# Mutating a nanobody against an MbnP-like protein

The target is a copper-binding protein MbnP-like domain-containing protein.

Target sequence: MKHLLNMSLTRFKRLFFLLPVLAVLASCQKTVSHDIGGPEHNLTISFRAQVDTMPLEFGTTYHNFFDEPYTVSAFKFYVHGIHFINTETEAVFEVAKDRYDLIDFADSASASIKIGVLPGKYNRIAFTIGVDSARNVSGAQTGALDPTKGMFWTWNTGYIMAKLEGNSPVAATPNNAFEYHIGGFRTGENVVEKITLLFPYTTLVDLQPNKTSDLYITTNLSAWFHNPHDIRISENPVSMTPGPLAVQIAENYRKMFSVAEILNEP

Starting nanobody, numbered sequentially along the chain: QVQLVQSGGGLVQAGGSLRLSCAASVRLNDDQMRGWYRQAPGKQRELVADINDDDDIEYADSGKGRFTISRDNAKNTVYLQMNRLKPEDTAVYYCHAIVELFEFIIAWGQGTQVTVSS

Computed backbone of the complex, before any changes:
Amino acid sequence: MKHLLNMSLTRFKRLFFLLPVLAVLASCQKTVSHDIGGPEHNLTISFRAQVDTMPLEFGTTYHNFFDEPYTVSAFKFYVHGIHFINTETEAVFEVAKDRYDLIDFADSASASIKIGVLPGKYNRIAFTIGVDSARNVSGAQTGALDPTKGMFWTWNTGYIMAKLEGNSPVAATPNNAFEYHIGGFRTGENVVEKITLLFPYTTLVDLQPNKTSDLYITTNLSAWFHNPHDIRISENPVSMTPGPLAVQIAENYRKMFSVAEILNEP
Amino acid sequence: QVQLVQSGGGLVQAGGSLRLSCAASVRLNDDQMRGWYRQAPGKQRELVADINDDDDIEYADSGKGRFTISRDNAKNTVYLQMNRLKPEDTAVYYCHAIVELFEFIIAWGQGTQVTVSS
């Protein structure tokens, strides 16, 4: 009877030590699985294109900072590297690092992206405009990075990170076209821009379990032409290669973004 | 390693002004945001003001209209100008930066006491 109890206690102690290890592994697996129920897409980010206070309408005449008249026929950019931040709790959540979205204002459905974000409170968003260096030199791509989407030059020069096209009577080009195809990922001509946005009036993205939120980002096209650099259509109607002009235009349009509104499902 | 070194602060009478400074010990080439928080005795730390790389600014209501955040990139320094100070502004003020290295991190200054007497 003492020998059976001793063997039983010894096996129970070994099993007891294994139980804590198994519980820790099960805990990690539960956290990694994120079984929150239903689709993991609990946040919609919607980009609203505008020219100052006016909604963007293709074919409508606008005036830039230099009073140059122009119309818009294409406006697109890549978004990736989305992070949500709470500066008070120091929480940082990265949306899937391999996710790229092409925002194309000719396709209104593309201007809203649905993502999964860990429930919590966030007071800042950060994201990248463009395509990182590794992806510019990688082989064939799919989805948003598919070369057939018209945002790709060559494997040597990579992706067009942002595109703005239209017409202006001051453009000394065929059909008065202006065409800004902004690309370049190499040192000295890198147009990839990292953006961090404030939320208005100390509002939050407040994602409760099994609830959704909407985040609206204003995209003001007027920023392309001014601040910090003066970009006149009359002087530079075309930018289709990496270089100083593309860098200047990217340093301007990084300023086009602001958070307009946040709506949290109560 | 990022160090944020604060200066300024101290004792001031109500209605007075102070200017806080926060210098980064190295250039923050990848800093995404700079700002100020404060913590009064027995209270939680609260936002005062933030500024991003594009000079967009957020002010908390408690200091809106009285406080001004600004930056001097040549000196790697961010400032908080505090005017028309009230006893309620008495707190330890902390600067911060959001920096992207291998991951996003939040760096904090050492804290600066501000005391506003009646």

All structures and binding changes described here are computed predictions, and none has been measured.

1. Ile106→Tyr, in CDR3 of the nanobody, sharply reduces predicted binding. In the starting design, Ile106 lies against Glu90 on a strand of the target. The tyrosine variant cannot be placed on the target with confidence, so its contacts are unknown. A long, rigid aromatic side chain may fit poorly where a compact aliphatic one sits. The starting design remains the parent sequence, the best so far and the basis for the next variant.

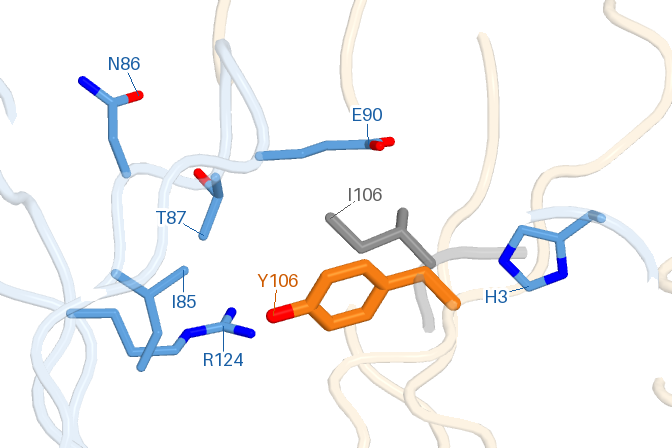
Ile106→Tyr near target Ile85, Thr87 and Glu90, with the old side chain in gray, the new one in orange and target residues in blue. Each close-up shows one of several predicted models, with close polar atoms joined by dashes; the text counts only contacts that most of the models share.

2. With Met33→Lys/Asp50→Tyr/Asp54→Gln, predicted binding is greatly reduced. In the parent, Met33 of CDR1 rests on target Arg124, Thr196 and Leu198. In CDR2, Asp50 forms a salt bridge with target Arg124, and Asp54 pairs with Arg254 and Lys255 on a target helix. The variant has no reliable binding mode. Placing a lysine beside Arg124 while removing that arginine's acidic partner could be electrostatically costly, but the effects of the three mutations cannot be separated. All are discarded.

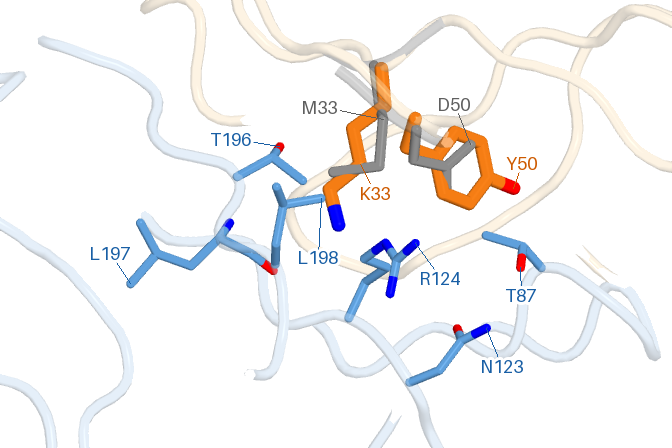
Met33→Lys and Asp50→Tyr overlaid on the parent pose, with target Arg124, Thr196 and Leu198.

3. Asp53→Tyr/Ile98→Ser/Phe104→Gln also leaves predicted binding much reduced. The parent's Asp53, in CDR2, only grazes target Arg254, while the two CDR3 residues are more firmly engaged. Ile98 contacts target Ile85 and Thr87, and Phe104 covers a patch formed by His83, Ile85, Val92 and Ala126. No dependable complex emerges for the variant. Polar replacements plausibly leave this largely nonpolar patch poorly covered, although the tyrosine may contribute to the loss too. The parent is retained.

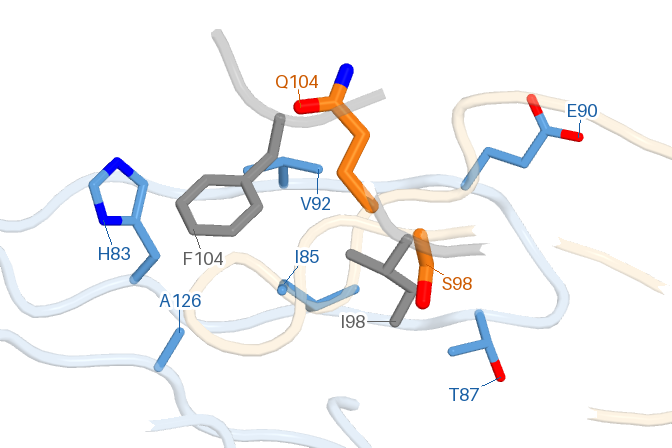
Phe104→Gln and Ile98→Ser superposed on the parent pose, beside target His83, Ile85, Thr87, Val92 and Ala126.

4. The combination Gln32→Tyr/Glu58→Ala/Ile98→Thr produces a large reduction in predicted binding. In the parent, Gln32 of CDR1 touches and hydrogen-bonds to target Thr196, and Glu58 of CDR2 lies against target Thr202 and bonds to its backbone. Alanine cannot make such a bond, tyrosine has a different reach from glutamine, and threonine offers target Ile85 less nonpolar surface than Ile98 does. Any of these could matter, and the variant's placement is too uncertain to say which. None is carried forward.

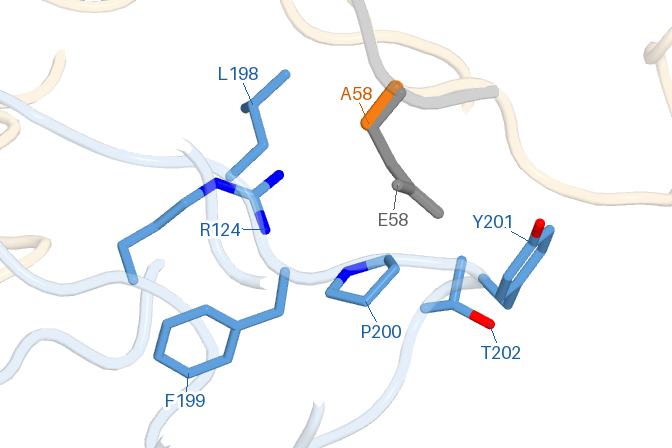
Glu58→Ala laid onto the parent pose, near target Leu198, Tyr201 and Thr202.

5. Asp56→Asn, in CDR2, strongly reduces predicted binding. The parent's Asp56 leans on target Leu198 without forming a salt bridge, and the variant yields no trustworthy pose. Asparagine is almost the same size and shape as aspartate, so the known contact does not explain a loss this large. The parent stays as it is.

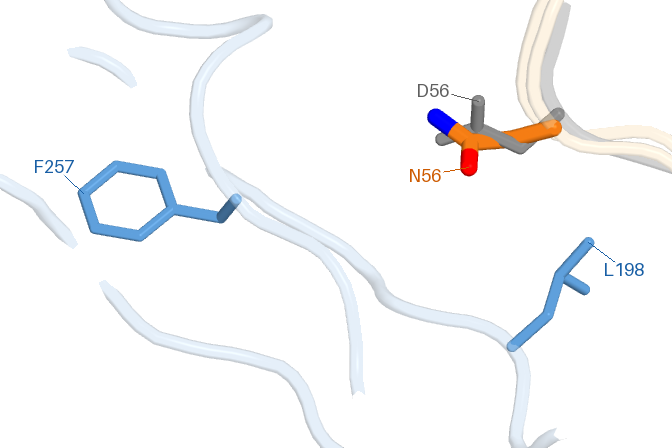
Asp56→Asn overlaid on the parent pose, with target Leu198 and Phe257.

6. Asp31→Asn, in CDR1, greatly improves predicted binding. Asp31 has no persistent contact with the target, whereas Asn31 settles against target Lys194 and Ile195 and hydrogen-bonds to both the backbone and the side chain of Thr196. The nanobody shifts on the target, so that its Met33 gains contact with target Leu197 and its Glu58 no longer lies against Thr202. An amide can both donate and accept hydrogen bonds, while a carboxylate can only accept them, which probably makes asparagine the better partner for this stretch of target strand. The variant becomes the parent sequence.

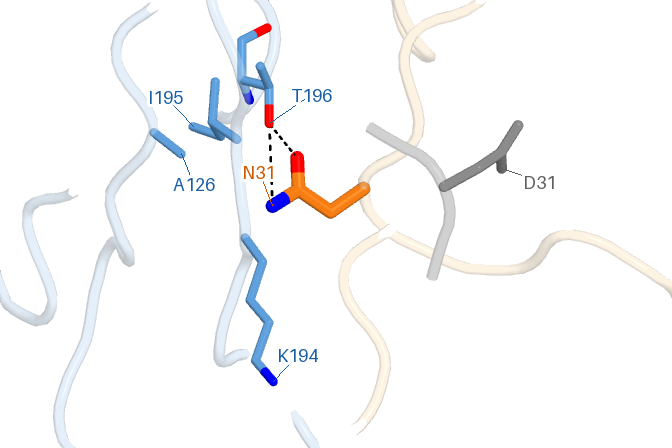
Asp31→Asn beside target Lys194, Ile195 and Thr196, with the previous nanobody laid onto the new pose.

7. Predicted binding is heavily reduced by Asn52→His/Asp54→Gly/Ile98→Ser. In the current parent, Asn52 of CDR2 hydrogen-bonds to the backbone of target Thr196, Asp54 packs and forms salt bridges with Arg254 and Lys255, and Ile98 touches Ile85, Thr87 and Arg124. The variant finds no convincing position on the target. Histidine may not reproduce the backbone bond, and glycine and serine give up side-chain packing, but no single cause is isolated. The parent, with Asn31, is kept.

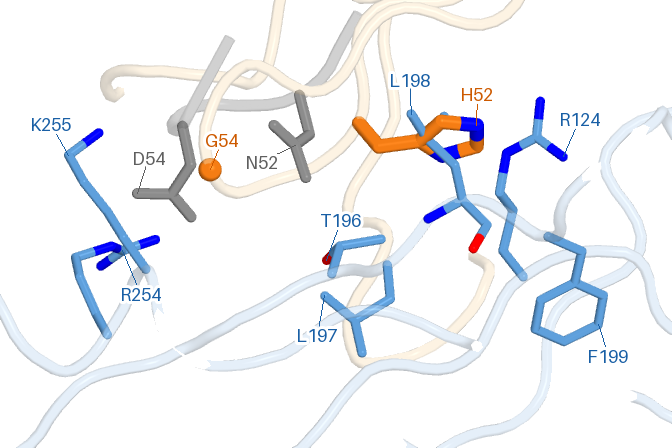
Asp54→Gly and Asn52→His superposed on the parent pose, near target Thr196, Arg254 and Lys255.

8. For Asn52→Thr/Glu58→Val/Ile98→His, predicted binding is again far below that of the parent. There, Glu58 runs along target Leu198, Pro200 and Tyr201 and hydrogen-bonds to the backbone of Tyr201 and Thr202. Valine cannot form these bonds, the shorter Thr52 may fail to reach the target Thr196 backbone, and His98 brings a polar ring to the site beside target Ile85. With no credible pose and three simultaneous changes, the loss cannot be assigned to any one of them. The variant is set aside.

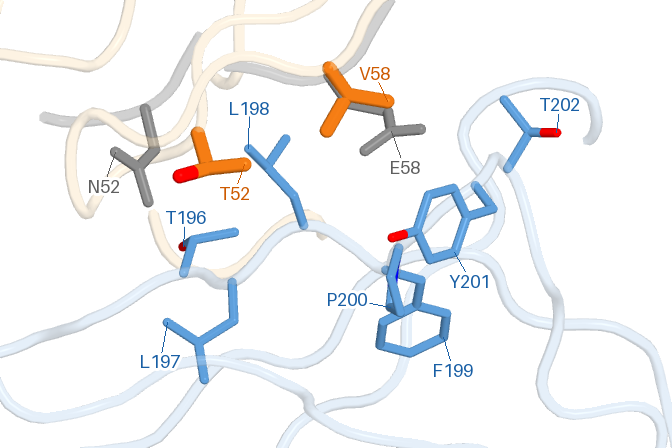
Glu58→Val and Asn52→Thr laid onto the parent pose, with the target segment from Thr196 to Thr202.

9. Ile98→Leu, in CDR3, improves predicted binding. Ile98 touches target Ile85, Thr87 and Arg124, while Leu98 keeps only the contact with Ile85, so added contacts do not account for the gain. Leucine is similarly hydrophobic but branches one carbon farther from the backbone, and this shape may sit more comfortably against Ile85. The earlier serine, threonine and histidine variants are consistent with a preference for a nonpolar residue here, though each carries other mutations. Leu98 joins Asn31 in the parent sequence.

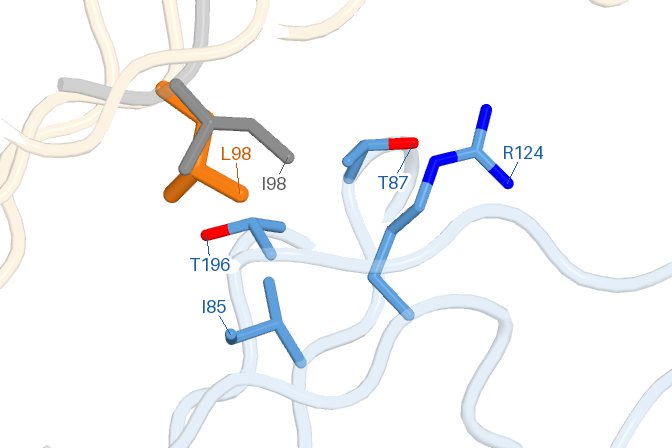
Ile98→Leu with target Ile85, Thr87, Arg124 and Thr196.

10. Asp53→Ser, in CDR2, markedly reduces predicted binding. Both side chains make only glancing contact with target Arg254. Elsewhere, the nanobody's Asn31 loses its contact with target Ile195 and its Asp54 stops packing against Arg254, while Asn52 gains contact with target Leu198 and Glu100 gains a salt bridge with Lys194. These mixed changes do not clearly explain the size of the drop. Charge attraction acts beyond direct contact, so an acid near Arg254 may help even when the two hardly touch. Asp53 is retained.

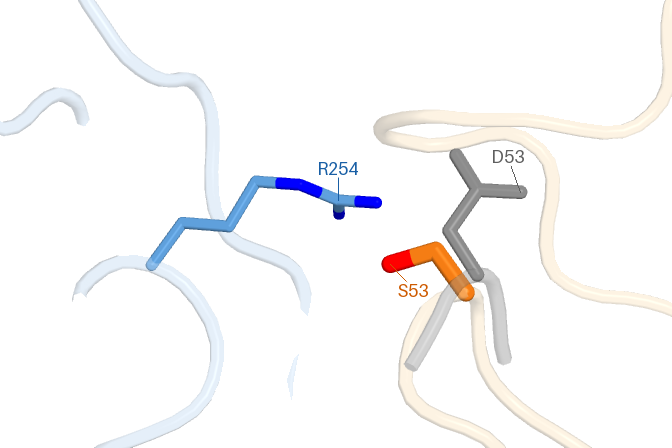
Asp53→Ser and target Arg254.

11. With Leu101→Pro, in CDR3, predicted binding is severely reduced. Leu101 merely brushes target Lys194, and Pro101 has no lasting contact with the target. So small a change in contact is unlikely to be the whole cause. Proline restricts the backbone and removes its amide hydrogen, which could disturb the loop that presents Leu98, Glu100 and Phe104. The mutation is not adopted.

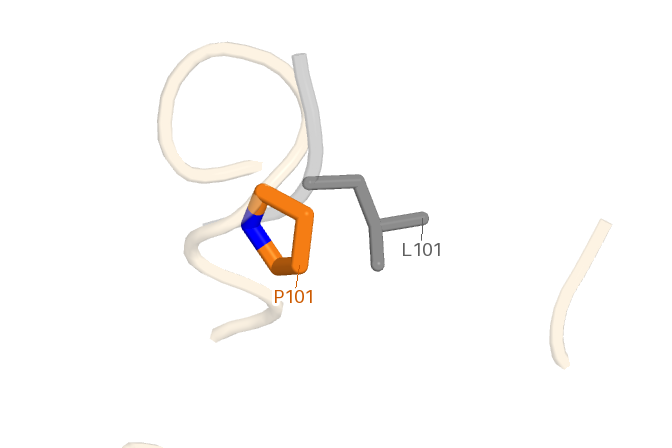
Leu101→Pro, with no target residue near enough to be drawn.

12. Phe104→Thr, in CDR3, brings a steep reduction in predicted binding. Phe104 spans target His83, Ile85, Val92 and Ala126. Thr104 still touches His83 and Val92 and adds a hydrogen bond to His83, but it no longer reaches Ile85 or Ala126. The nanobody's Asn31 also loses contact with target Ile195, while framework Trp108 gains packing against Glu90. The new hydrogen bond apparently cannot compensate for the nonpolar surface that the ring covers. The parent keeps Phe104.

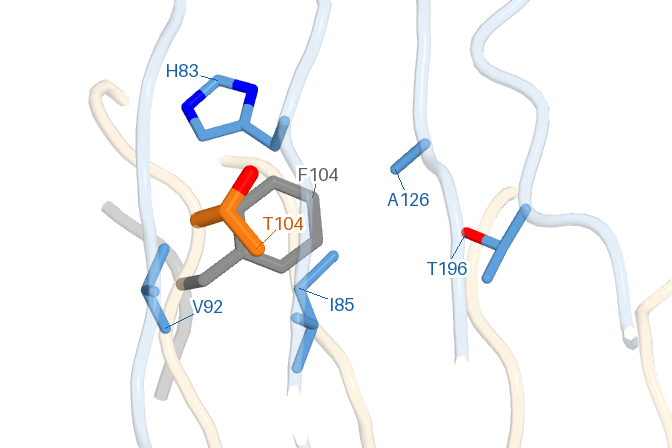
Phe104→Thr against target His83, Ile85, Val92 and Ala126.

13. Glu100→Pro, in CDR3, leaves predicted binding substantially reduced. Both residues lie against target Lys194, and the nanobody's Asn31 even gains hydrogen bonds to target Arg254 and the Lys194 backbone, so the contacts alone do not explain the result. Proline removes a negative charge beside the lysine, with which Glu100 forms a salt bridge in some of the modelled complexes. It may also distort CDR3, as suggested for the neighboring position. Glu100 stays.

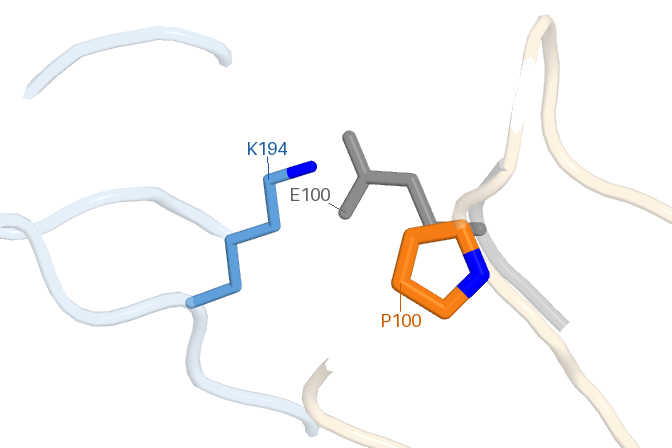
Glu100→Pro beside target Lys194.

14. Predicted binding is improved by Asp54→Ile/Asp56→Gln/Glu58→Val, all in CDR2. Ile54 gives up the salt bridges to target Arg254 and Lys255 and packs against Ile195 and Lys255. Where Asp56 scarcely touches target Leu198, the longer Gln56 hydrogen-bonds to the backbone of Phe257. Glu58, which in this parent pairs with target Arg124 and bonds to the Thr202 backbone, gives way to a valine resting on Leu198 and Tyr201. The nanobody's Asp50 also gains packing against target Arg124, and its Glu100 gains a salt bridge with Lys194. Nonpolar packing and a backbone hydrogen bond seem to outweigh the lost polar contacts, perhaps because exposed salt bridges compete with water, but no mutation can be credited alone. Val58 also appears in variant 8, which shows how a combined result can mislead about one component. All three enter the parent sequence.

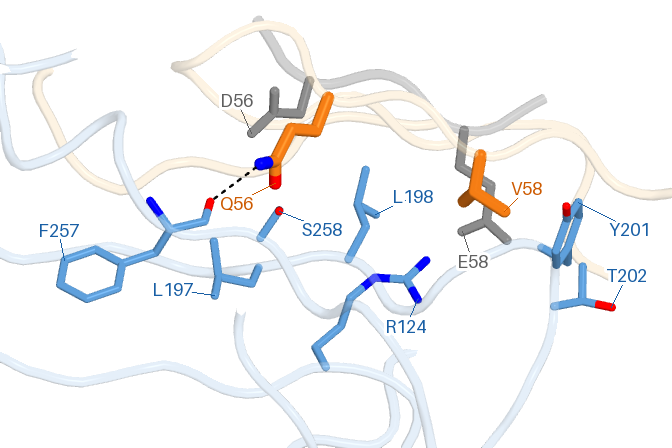
Glu58→Val and Asp56→Gln with target Arg124, Leu198, Tyr201, Thr202 and Phe257.

15. Phe104→Tyr, in CDR3, leaves predicted binding essentially unchanged. Tyr104 covers target His83, Ile85, Val92 and Ala126 just as Phe104 does. The nanobody's Tyr37 and Ile106 gain packing against target Thr87, and Tyr37 adds a hydrogen bond to the Glu88 backbone, without a clear net benefit. Together with the threonine variant, this suggests that the aromatic ring is what matters and that a hydroxyl on it is tolerated. The parent keeps its phenylalanine.

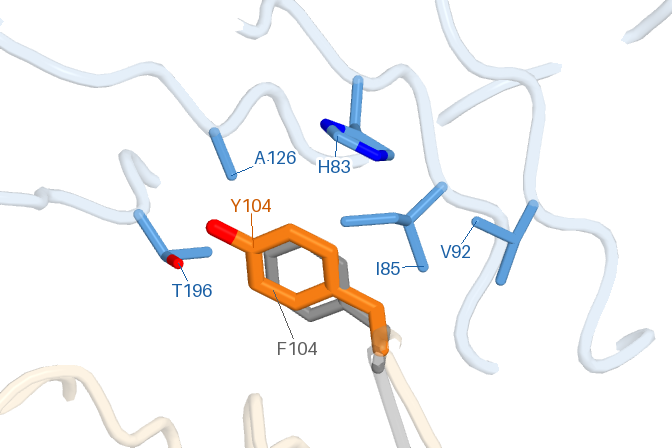
Phe104→Tyr against target His83, Ile85, Val92 and Ala126.

The best design overall is variant 14, which carries Asp31→Asn/Asp54→Ile/Asp56→Gln/Glu58→Val/Ile98→Leu. Its interface is modelled with confidence, and its predicted binding is greatly improved over the start.

Final sequence: QVQLVQSGGGLVQAGGSLRLSCAASVRLNDNQMRGWYRQAPGKQRELVADINDIDQIVYADSGKGRFTISRDNAKNTVYLQMNRLKPEDTAVYYCHALVELFEFIIAWGQGTQVTVSS

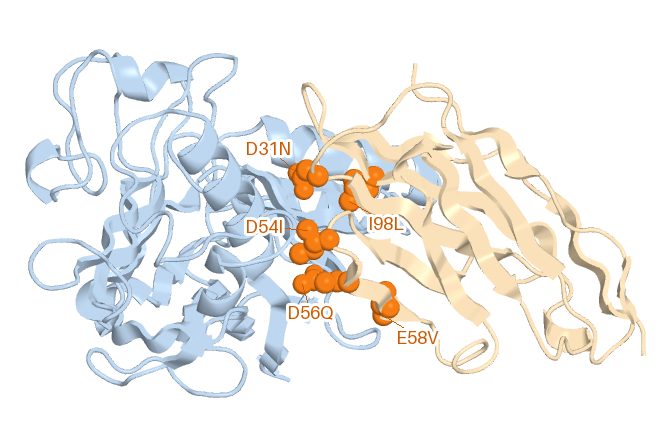
The final complex, with the target in pale blue, the nanobody in pale orange and the side chains that differ from the start as orange spheres.

The predictions favor a binder that meets the target strand from Lys194 to Thr196 with neutral hydrogen-bonding groups. Asn31 is the clearest case, bonding to the backbone of target Ile195 and Thr196 and to the Thr196 side chain, with Asn52 also engaging that backbone. The target patch of His83, Ile85, Val92 and Ala126 favors an aromatic ring at binder position 104, with leucine at 98 alongside. In CDR2, Ile54, Gln56 and Val58 are favored as a set, supplying nonpolar contact with target Ile195, Leu198 and Tyr201 and a hydrogen bond to the Phe257 backbone.

The final model retains acids that pair with the target's basic residues: Asp50 with Arg124, Asp53 with Arg254 and Glu100 with Lys194. The binder's Met33 packs against target Arg124, Thr196 and Leu198, while Tyr37, His96, Ile106 and Trp108 line the region of Thr87, Glu88 and Glu90. Most of these supporting positions are not tested individually.

The predictions argue against proline at binder positions 100 and 101, a small polar residue at 104, tyrosine at 106, serine at 53 and, at least in the starting design, asparagine at 56. Polar residues at 98 and replacements of Asn52 also fare poorly, though only in combination with other mutations.